Scientist: The target is nitrile hydratase subunit beta from Paenibacillus, possibly just one domain of it: MNNRIRTHLDEVQLIGKLADLKEDHYRNSLILTALIDVLIDKGVITTQELQNRMDKLDNSFSPYPAPPIS

The starting design is an 80-residue minibinder: SSELEELRRIDRILSPIVSERDDPILRTLFALFSILVERVAAGESSPEVREAIRRVLRVFLRFMGGASEEVRELIEEYLQ

Computed backbone of the complex, before any changes:
């Protein structure tokens, strides 16, 4: 009984920490999304340009050849 | 132009930070910055493009925690 209660309490604490991290991610995602929306609405960038550049960056940061483990 | 040289310098300094961090937010901000720098390089530097660069760099500073003081000072000098 005490073991189950302690295990359940540990789960609630972990869920609370994950919810805090998720809220930070959500807030940061909102800032980034709002920035992108403004830039697209002003005609400064397009969704396609952003996607193309992201794809190029993924290729440039590729692990091939595998980087050394430091 | 002197502004373009400054922007390309910032681009070169940001690139390894973004690569090392493997952070989707920083990667997206760098992609936006790079697109806008290419616009300036192509002579398409409207006030909207220049303001977009400033907004992107301000958001970059918000998320760069742990970056060297030299990098922060370079970006802040541009943002003046």
């Amino acid at each position: 009984m005490n073991n189950r209660i302690r295990t359940h309490l540990d789960e609630v604490q972990l869920i609370g920490k994950l919810a805090d991290l998720k809220e930070d991610h959500y807030r940061n995602s909102l800032i980034l999304t709002a920035l992108i929306d403004v830039l697209i609405d002003k005609g400064v960038i397009t969704t396609q340009e952003l996607q193309n550049r992201m794809d190029k960056l993924d290729n440039s940061f590729s692990p091939y050849p595998a980087p050394p483990i430091s | 132009s002197s502004e373009l040289e400054e922007l390309r310098r910032i681009d070169r300094i940001l690139s390894p930070i973004v690569s090392e961090r493997d952070d989707p937010i920083l990667r997206t901000l760098f992609a936006l910055f790079s697109i806008l720098v290419e616009r300036v390089a192509a002579g398409e530097s409207s006030p909207e493009v220049r303001e977009a660069i400033r907004r992107v760099l301000r958001v970059f500073l918000r998320f760069m925690g742990g970056a060297s003081e030299e990098v922060r000072e370079l970006i802040e000098e541009y943002l003046q």

How does it sit on the target?

Colleague: Every structure and binding effect here is computed rather than measured. The binder's second helix lies along a helical, largely hydrophobic surface that includes target Leu32, Leu39, Leu50 and Met54. From that helix, binder Arg27 and Arg39 form salt bridges with target Asp58 and Glu49, respectively. The first helix meets target Phe61, and the third covers target Asn28, Ile31 and Leu35.

Scientist: What happens with p.Ser15Met + p.Ala31Gly in the binder?

Colleague: Binder Ser15, in the first helix, grazes target Phe61, while Ala31, in the second, rests against target Arg53 and Met54. Predicted affinity is about unchanged, so the starting design stays. Met15 still only grazes the ring, and Gly31 lightly touches target Arg53, Met54 and Leu57. The alanine's methyl group seems dispensable in this pairing.

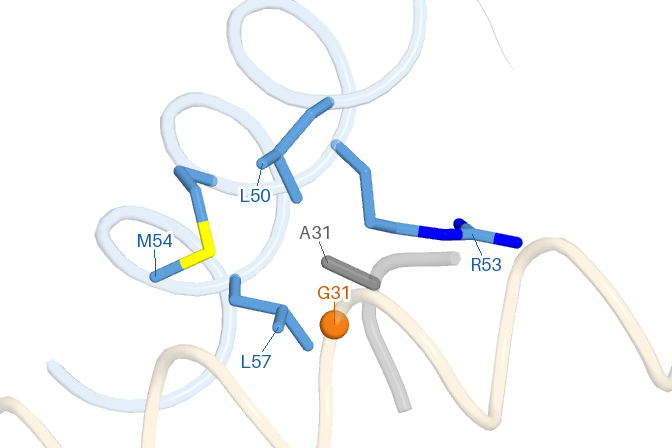
Binder p.Ala31Gly beside target Leu50, Arg53, Met54 and Leu57, with the old side chain gray, the new one orange and target residues blue. Throughout, dashed lines are the polar contacts of just the one model drawn; the description keeps to bonds found in a majority of the models.

Scientist: And p.Ser19Met + p.Leu36His?

Colleague: Binder Ser19, in the first helix, lies against target Phe61, and Leu36, in the second, brushes target Val44 and Ile45. The modelled interface deteriorates sharply, leaving no reliable placement for the binder. Histidine may suit that hydrophobic edge poorly, or methionine may crowd the ring.

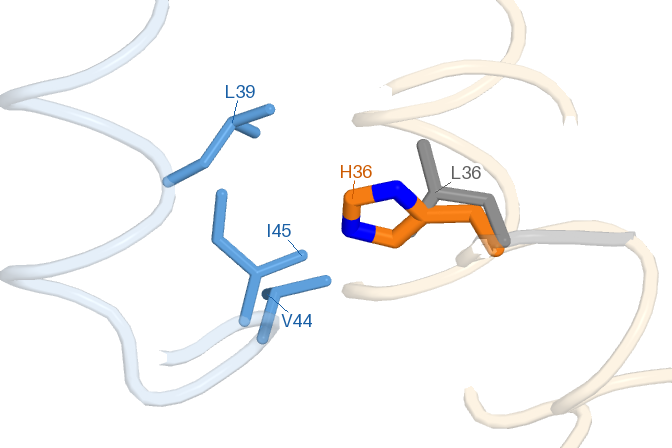
Binder p.Leu36His, overlaid on the earlier pose, with target Leu39, Val44 and Ile45.

Scientist: What about p.Leu36Tyr + p.Arg39Leu?

Colleague: Binder Leu36 has only those light contacts, but Arg39 hydrogen-bonds to the backbone of target Val44 as well as pairing with Glu49. This variant is a far poorer predicted binder, with no dependable pose. Leucine can make neither polar interaction, which is a plausible cause, though tyrosine's bulk may contribute.

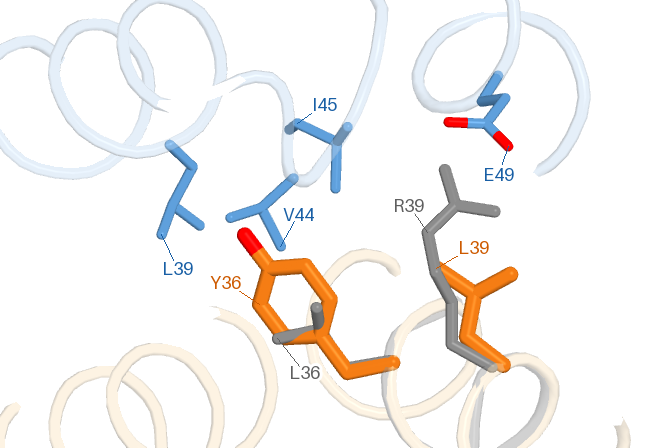
Binder p.Leu36Tyr + p.Arg39Leu, overlaid on the earlier pose, with target Leu39, Val44, Ile45 and Glu49.

Scientist: How does p.Leu29Ile + p.Val49Asp + p.Val59Asn + p.Arg62Gln fare?

Colleague: Binder Leu29, in the second helix, contacts target Leu32. In the third, Val49 skims target Val44, Val59 covers target Ile31 and Leu35, and Arg62 meets target Ile31 near target Arg27. Predicted affinity is much lower, and the binder's position becomes uncertain. Putting polar groups where the valines face hydrophobic residues is probably costly, but no mutation is isolated.

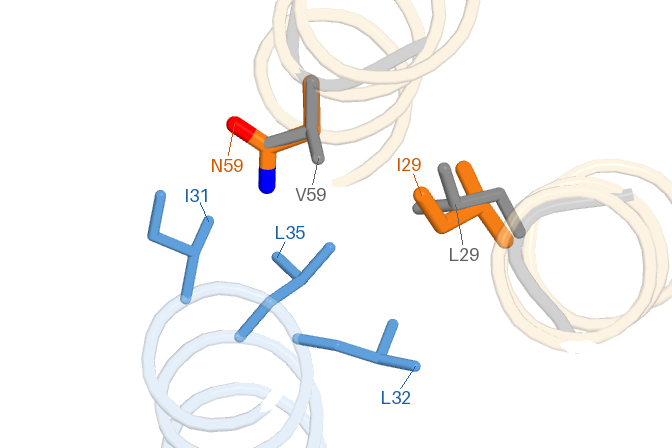
Binder p.Val59Asn + p.Leu29Ile, overlaid on the earlier pose, with target Ile31, Leu32 and Leu35.

Scientist: What does p.Val49Asn + p.Ala52Leu do?

Colleague: Both binder residues sit in the third helix and lightly touch target Val44, with Ala52 also reaching target Leu39. The pair is predicted to weaken binding greatly, and no trustworthy pose emerges. Leucine may need more room than is available, while asparagine removes hydrophobic surface.

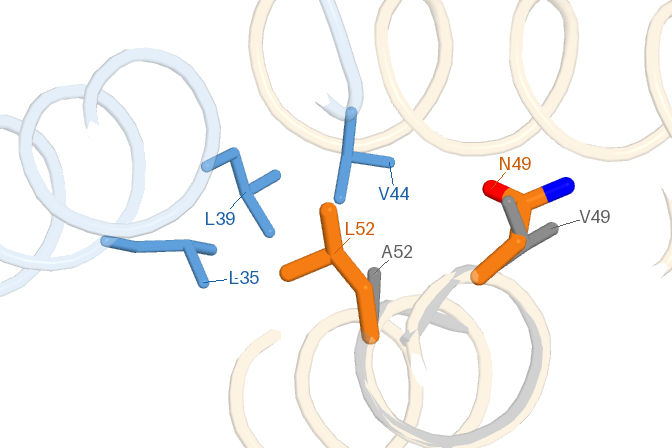
Binder p.Ala52Leu + p.Val49Asn, overlaid on the earlier pose, with target Leu35, Leu39 and Val44.

Scientist: And p.Ser19Asp + p.Ile25Val + p.Phe30Val + p.Ser34Thr?

Colleague: Binder Ser19 meets target Phe61, while Ile25, Phe30 and Ser34, along the second helix, meet target Leu32, Leu57 and Arg53, respectively. The modelled interface deteriorates badly. Asp19 and Val30 hold no lasting contact, and Val25 and Thr34 only brush their partners. Binder Val18 also loses target Phe61, and binder Ala31 loses target Met54. The shorter hydrophobic side chains may fail to span the gap.

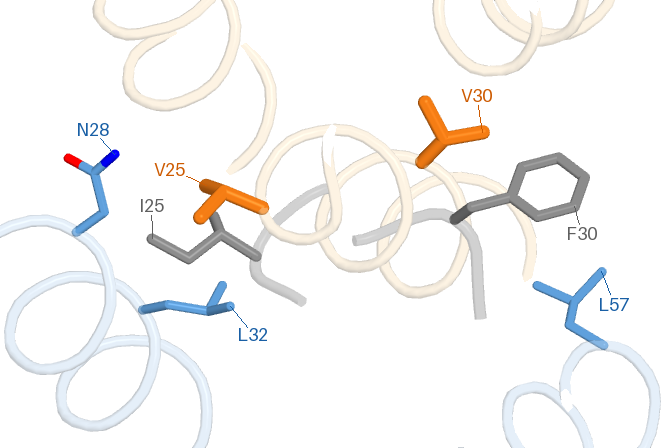
Binder p.Ile25Val + p.Phe30Val with target Asn28, Leu32 and Leu57.

Scientist: What comes of p.Pro47Asp + p.Arg62Val?

Colleague: Binder Pro47, in the third helix, has no persistent target contact. Arg62 leans on target Ile31, close to the similarly charged target Arg27. Predicted affinity is lower. Neither new residue engages the target, and binder Val56 loses target Leu35. Lost packing may outweigh any relief from charge repulsion, although replacing the proline could also matter.

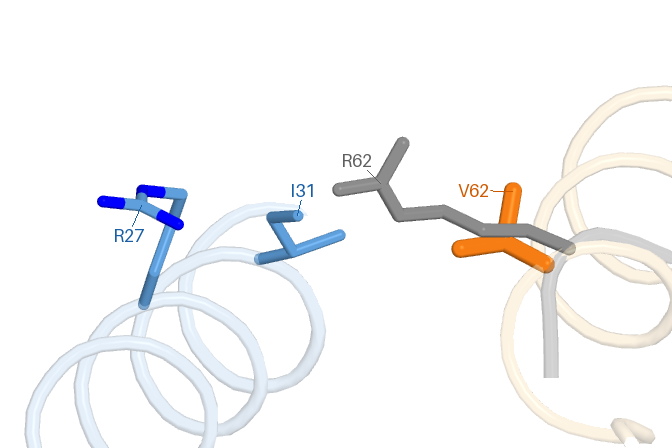
Binder p.Arg62Val with target Arg27 and Ile31.

Scientist: How about p.Ser15Ile + p.Leu32Gln?

Colleague: Binder Ser15 grazes target Phe61, and binder Leu32, midway along the second helix, nestles against target Leu39 and Leu50. The result is a much poorer predicted binder. It adopts a different pose, with Gln32 against target Ser29 and Leu30 and Ile15 out of regular contact. A polar amide probably fits the original hydrophobic site badly.

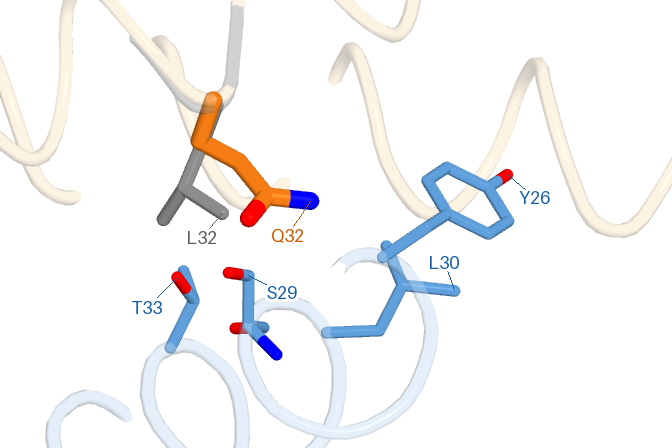
Binder p.Leu32Gln, with the old binder overlaid on the new pose, beside target Tyr26, Ser29, Leu30 and Thr33.

Scientist: What about p.Phe30Tyr + p.Val56Thr + p.Val59Arg + p.Phe63Val?

Colleague: Binder Phe30 contacts target Leu57. In the third helix, Val56 meets target Leu35, Val59 meets target Ile31 and Leu35, and Phe63 meets target Asn28 and Ile31. Together the mutations are predicted to weaken binding severely, and the binder cannot be placed reliably. A long, charged Arg59 facing hydrophobic residues is a reasonable suspect, though it is not tested alone.

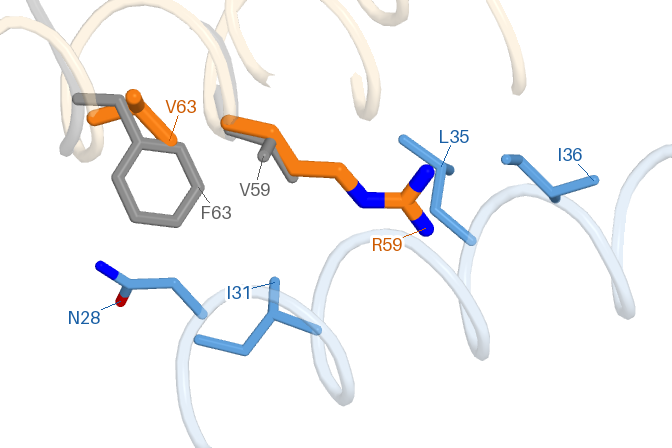
Binder p.Val59Arg + p.Phe63Val, overlaid on the earlier pose, with target Asn28, Ile31, Leu35 and Ile36.

Scientist: And p.Ser19Ala + p.Arg39Ala?

Colleague: Binder Ser19 adjoins target Phe61, and Arg39 links target Glu49 with the Val44 backbone. Predicted affinity is far lower, with no convincing pose. Alanine, like leucine, cannot replace those polar bonds. That suggests Arg39 is an anchor, although each replacement comes with another mutation.

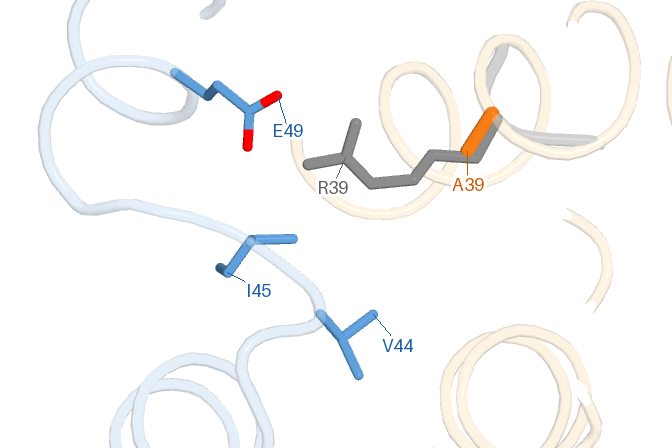
Binder p.Arg39Ala, overlaid on the earlier pose, with target Val44, Ile45 and Glu49.

Scientist: What happens with p.Leu32Phe + p.Phe63Arg?

Colleague: Binder Leu32 sits against target Leu39 and Leu50, and Phe63 against target Asn28 and Ile31. The modelled interface deteriorates greatly, and the new contacts are too uncertain to describe. A rigid ring may overfill the leucine's site, while arginine may be repelled by nearby target Arg27.

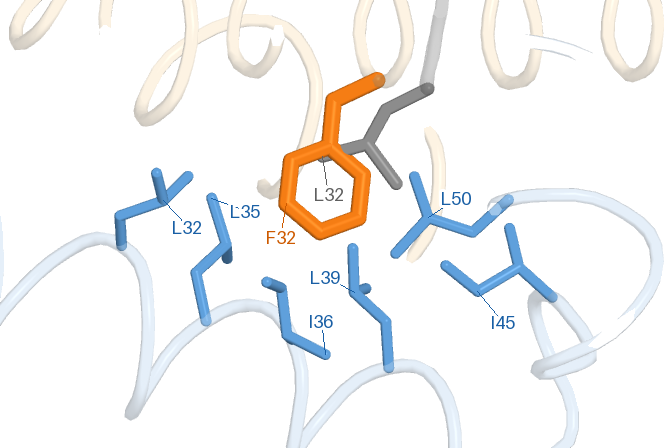
Binder p.Leu32Phe with target Leu32, Leu35, Ile36, Leu39, Ile45 and Leu50.

Scientist: How does p.Ile35Gln + p.Val59Ala fare?

Colleague: Binder Ile35, in the second helix, fits against target Glu49, Leu50 and Arg53, while Val59 covers target Ile31 and Leu35. This is a far poorer predicted binder, without a settled pose. One side chain becomes polar and the other shrinks, probably eroding hydrophobic packing on both helices.

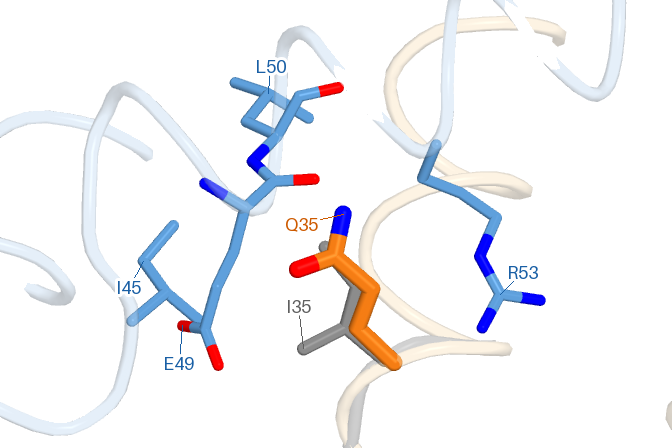
Binder p.Ile35Gln, overlaid on the earlier pose, with target Ile45, Glu49, Leu50 and Arg53.

Scientist: What does p.Thr28Ser + p.Arg55Trp do?

Colleague: Binder Thr28, in the second helix, contacts target Leu32 and Met54, and Arg55, in the third, lies along target Leu35. Predicted affinity is much lower. Yet Ser28 keeps the same partners, and Trp55 retains target Leu35 while adding Val38. The contacts do not explain the decline.

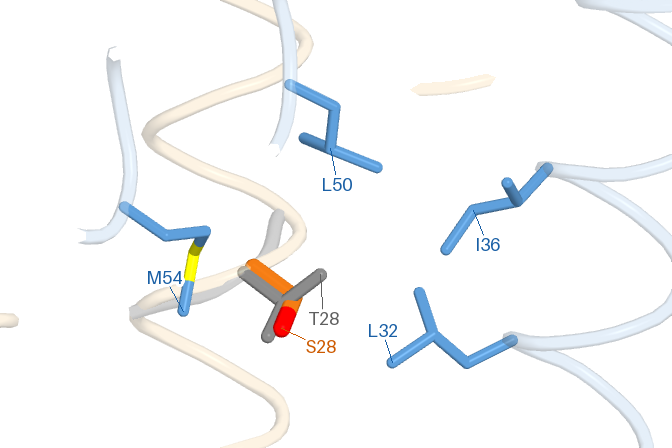
Binder p.Thr28Ser with target Leu32, Ile36, Leu50 and Met54.

Scientist: And p.Val18Lys + p.Ile35Tyr?

Colleague: Binder Val18, in the first helix, rests on target Phe61, and Ile35 on target Glu49, Leu50 and Arg53. The variant is predicted to weaken binding greatly. Lys18 shifts to target Leu57. Tyr35 hydrogen-bonds to target Glu49 and the Val44 backbone and touches Ile45 and Arg53, but leaves Leu50. Binder Glu38 gains target Arg53, yet binder Arg39 loses its salt bridge, and binder Ala31 and Val56 lose target Met54 and Leu35, respectively. Tyrosine may make its bonds at the expense of more useful ones.

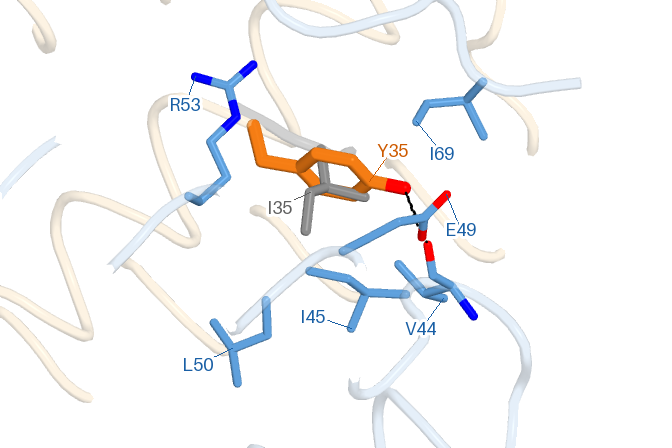
Binder p.Ile35Tyr with target Val44, Ile45, Glu49, Leu50 and Arg53.

Scientist: What about p.Ser15Arg + p.Met64Leu?

Colleague: Binder Ser15 just reaches target Phe61, and Met64, in the third helix, has no regular target contact. The modelled interface improves, making this the best design so far, and both mutations carry forward. Arg15 brushes target Leu57, Ser60 and Phe61, while Leu64 remains uninvolved. Binder Leu32 gains target Leu35, and binder Ser34 now hydrogen-bonds to target Arg53. The helices may settle more favorably, but neither mutation can take sole credit.

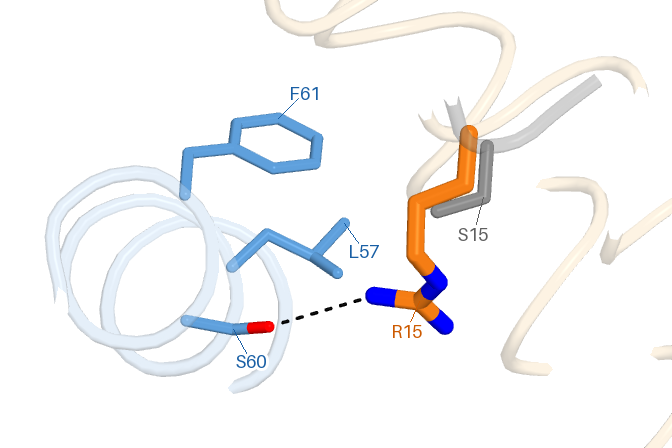
Binder p.Ser15Arg with target Leu57, Ser60 and Phe61.

Scientist: On that background, what does p.Leu32Tyr + p.Ala52Ile do?

Colleague: Binder Leu32 now contacts target Leu35, Leu39 and Leu50, and Ala52 skims target Leu39 and Val44. Predicted affinity is far lower, and no reliable pose remains. Both replacements add bulk near target Leu39, so crowding is likely, consistent with the earlier enlargements at these positions.

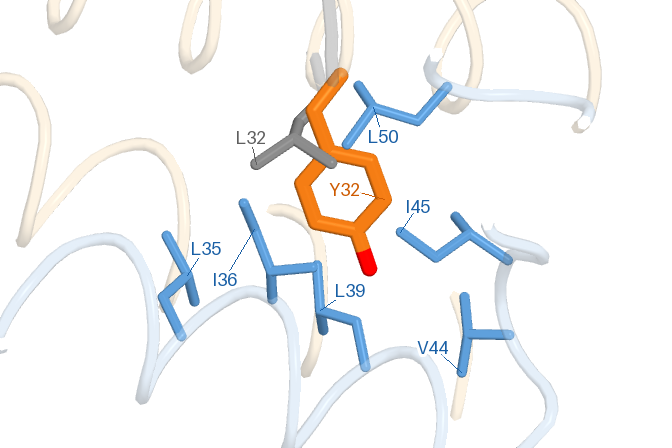
Binder p.Leu32Tyr, overlaid on the earlier pose, with target Leu35, Ile36, Leu39, Val44, Ile45 and Leu50.

Scientist: How about p.Leu32Ile + p.Ser34Asp + p.Val56Thr + p.Phe60Thr?

Colleague: Binder Leu32 has those same leucine partners, Ser34 hydrogen-bonds to target Arg53, and Val56 touches target Leu35. Binder Phe60, in the third helix, makes no lasting target contact. This is a better predicted binder and becomes the best design so far, with all four mutations kept. Asp34 forms a salt bridge with target Arg53, Ile32 retains target Leu50, and Thr56 retains target Leu35. Thr60 stays off the interface, and binder Phe30 loses a contact with target Phe61. The charge pair plausibly helps while isoleucine preserves aliphatic character, but their effects cannot be separated from the others.

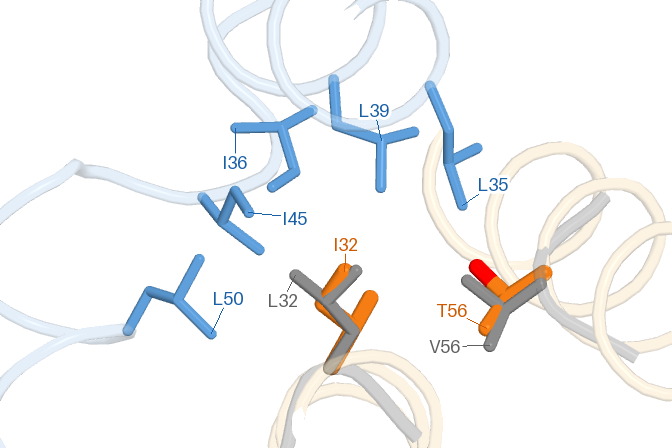
Binder p.Leu32Ile + p.Val56Thr with target Leu35, Ile36, Leu39, Ile45 and Leu50.

Scientist: What comes of p.Ser46Thr + p.Phe63Val?

Colleague: Binder Ser46 lies in a loop without sustained target contact, and Phe63 now rests on target Asn28. The pair is predicted to strengthen binding, so both mutations join the best design so far. Val63 keeps that contact, and Thr46 makes none. Binder Ile25 gains target His25 and Ser29, and binder Ala52 closes onto target Leu39, although binder Val59 loses target Leu35. The smaller valine may let the binder reseat, though the loop mutation could contribute.

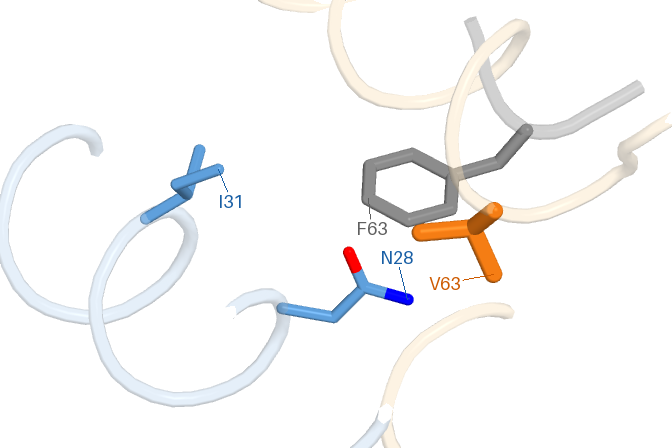
Binder p.Phe63Val with target Asn28 and Ile31.

Scientist: And p.Phe30Tyr + p.Arg55Ala?

Colleague: Binder Phe30 lies against target Leu57, and Arg55 against target Leu35. Predicted affinity is essentially the same, so neither mutation is kept. Tyr30 contacts target Leu57 and Phe61, whereas Ala55 only grazes target Leu35. The gain and loss may cancel, or both may matter little.

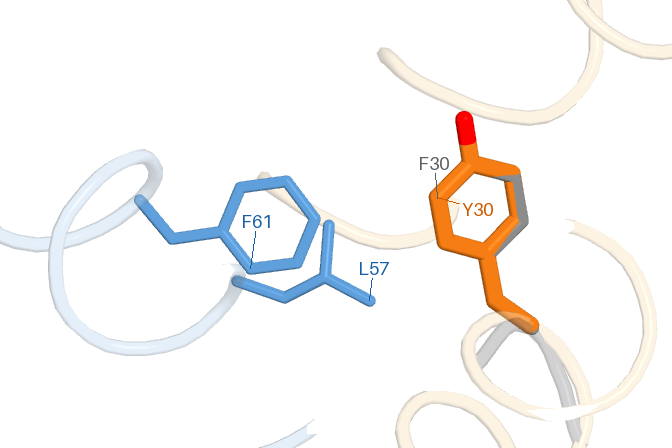
Binder p.Phe30Tyr with target Leu57 and Phe61.

Scientist: Which design is best overall?

Colleague: The one carrying p.Ser15Arg + p.Leu32Ile + p.Ser34Asp + p.Ser46Thr + p.Val56Thr + p.Phe60Thr + p.Phe63Val + p.Met64Leu. It is a far better predicted binder than the start, with a confidently modelled interface. Its sequence is: SSELEELRRIDRILRPIVSERDDPILRTLFAIFDILVERVAAGESTPEVREAIRRTLRVTLRVLGGASEEVRELIEEYLQ

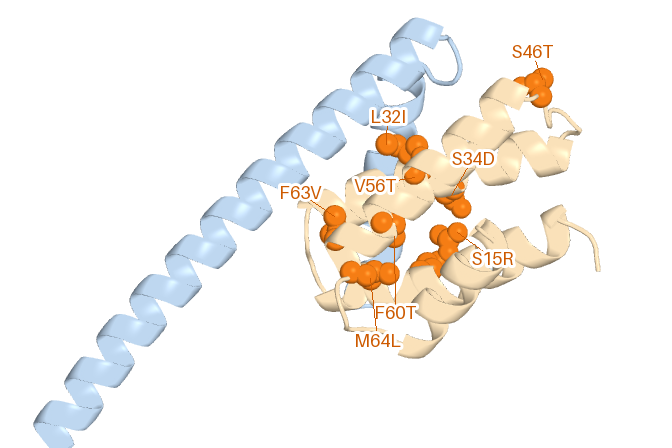
The whole final complex, with the target pale blue, the binder pale orange and side chains that differ from the start as orange spheres.

Scientist: So what does this target want from a binder?

Colleague: The predictions favor a second helix with an aliphatic center and charged flanks. That means leucine or isoleucine at binder position 32 and isoleucine at 35, both against target Leu50. Around them, binder Arg39 holds target Glu49 and the Val44 backbone, binder Asp34 and Glu38 pair with target Arg53, and binder Arg27 pairs with target Asp58.

They also favor keeping binder Ile25 and Thr28 against target Leu32, an aromatic residue at binder position 30 beside target Leu57, and binder Val18 and Ser19 against target Phe61. On the third helix, compact Ala52, Val59 and Val63 suit target Leu39, Ile31 and Asn28, respectively.

Because every variant combines mutations, rules for single positions remain inferences. Still, the predictions argue against aromatic or polar residues at binder positions 32 and 35, added bulk at 52, polar replacements at 36, 49 or 59, and removing Arg39.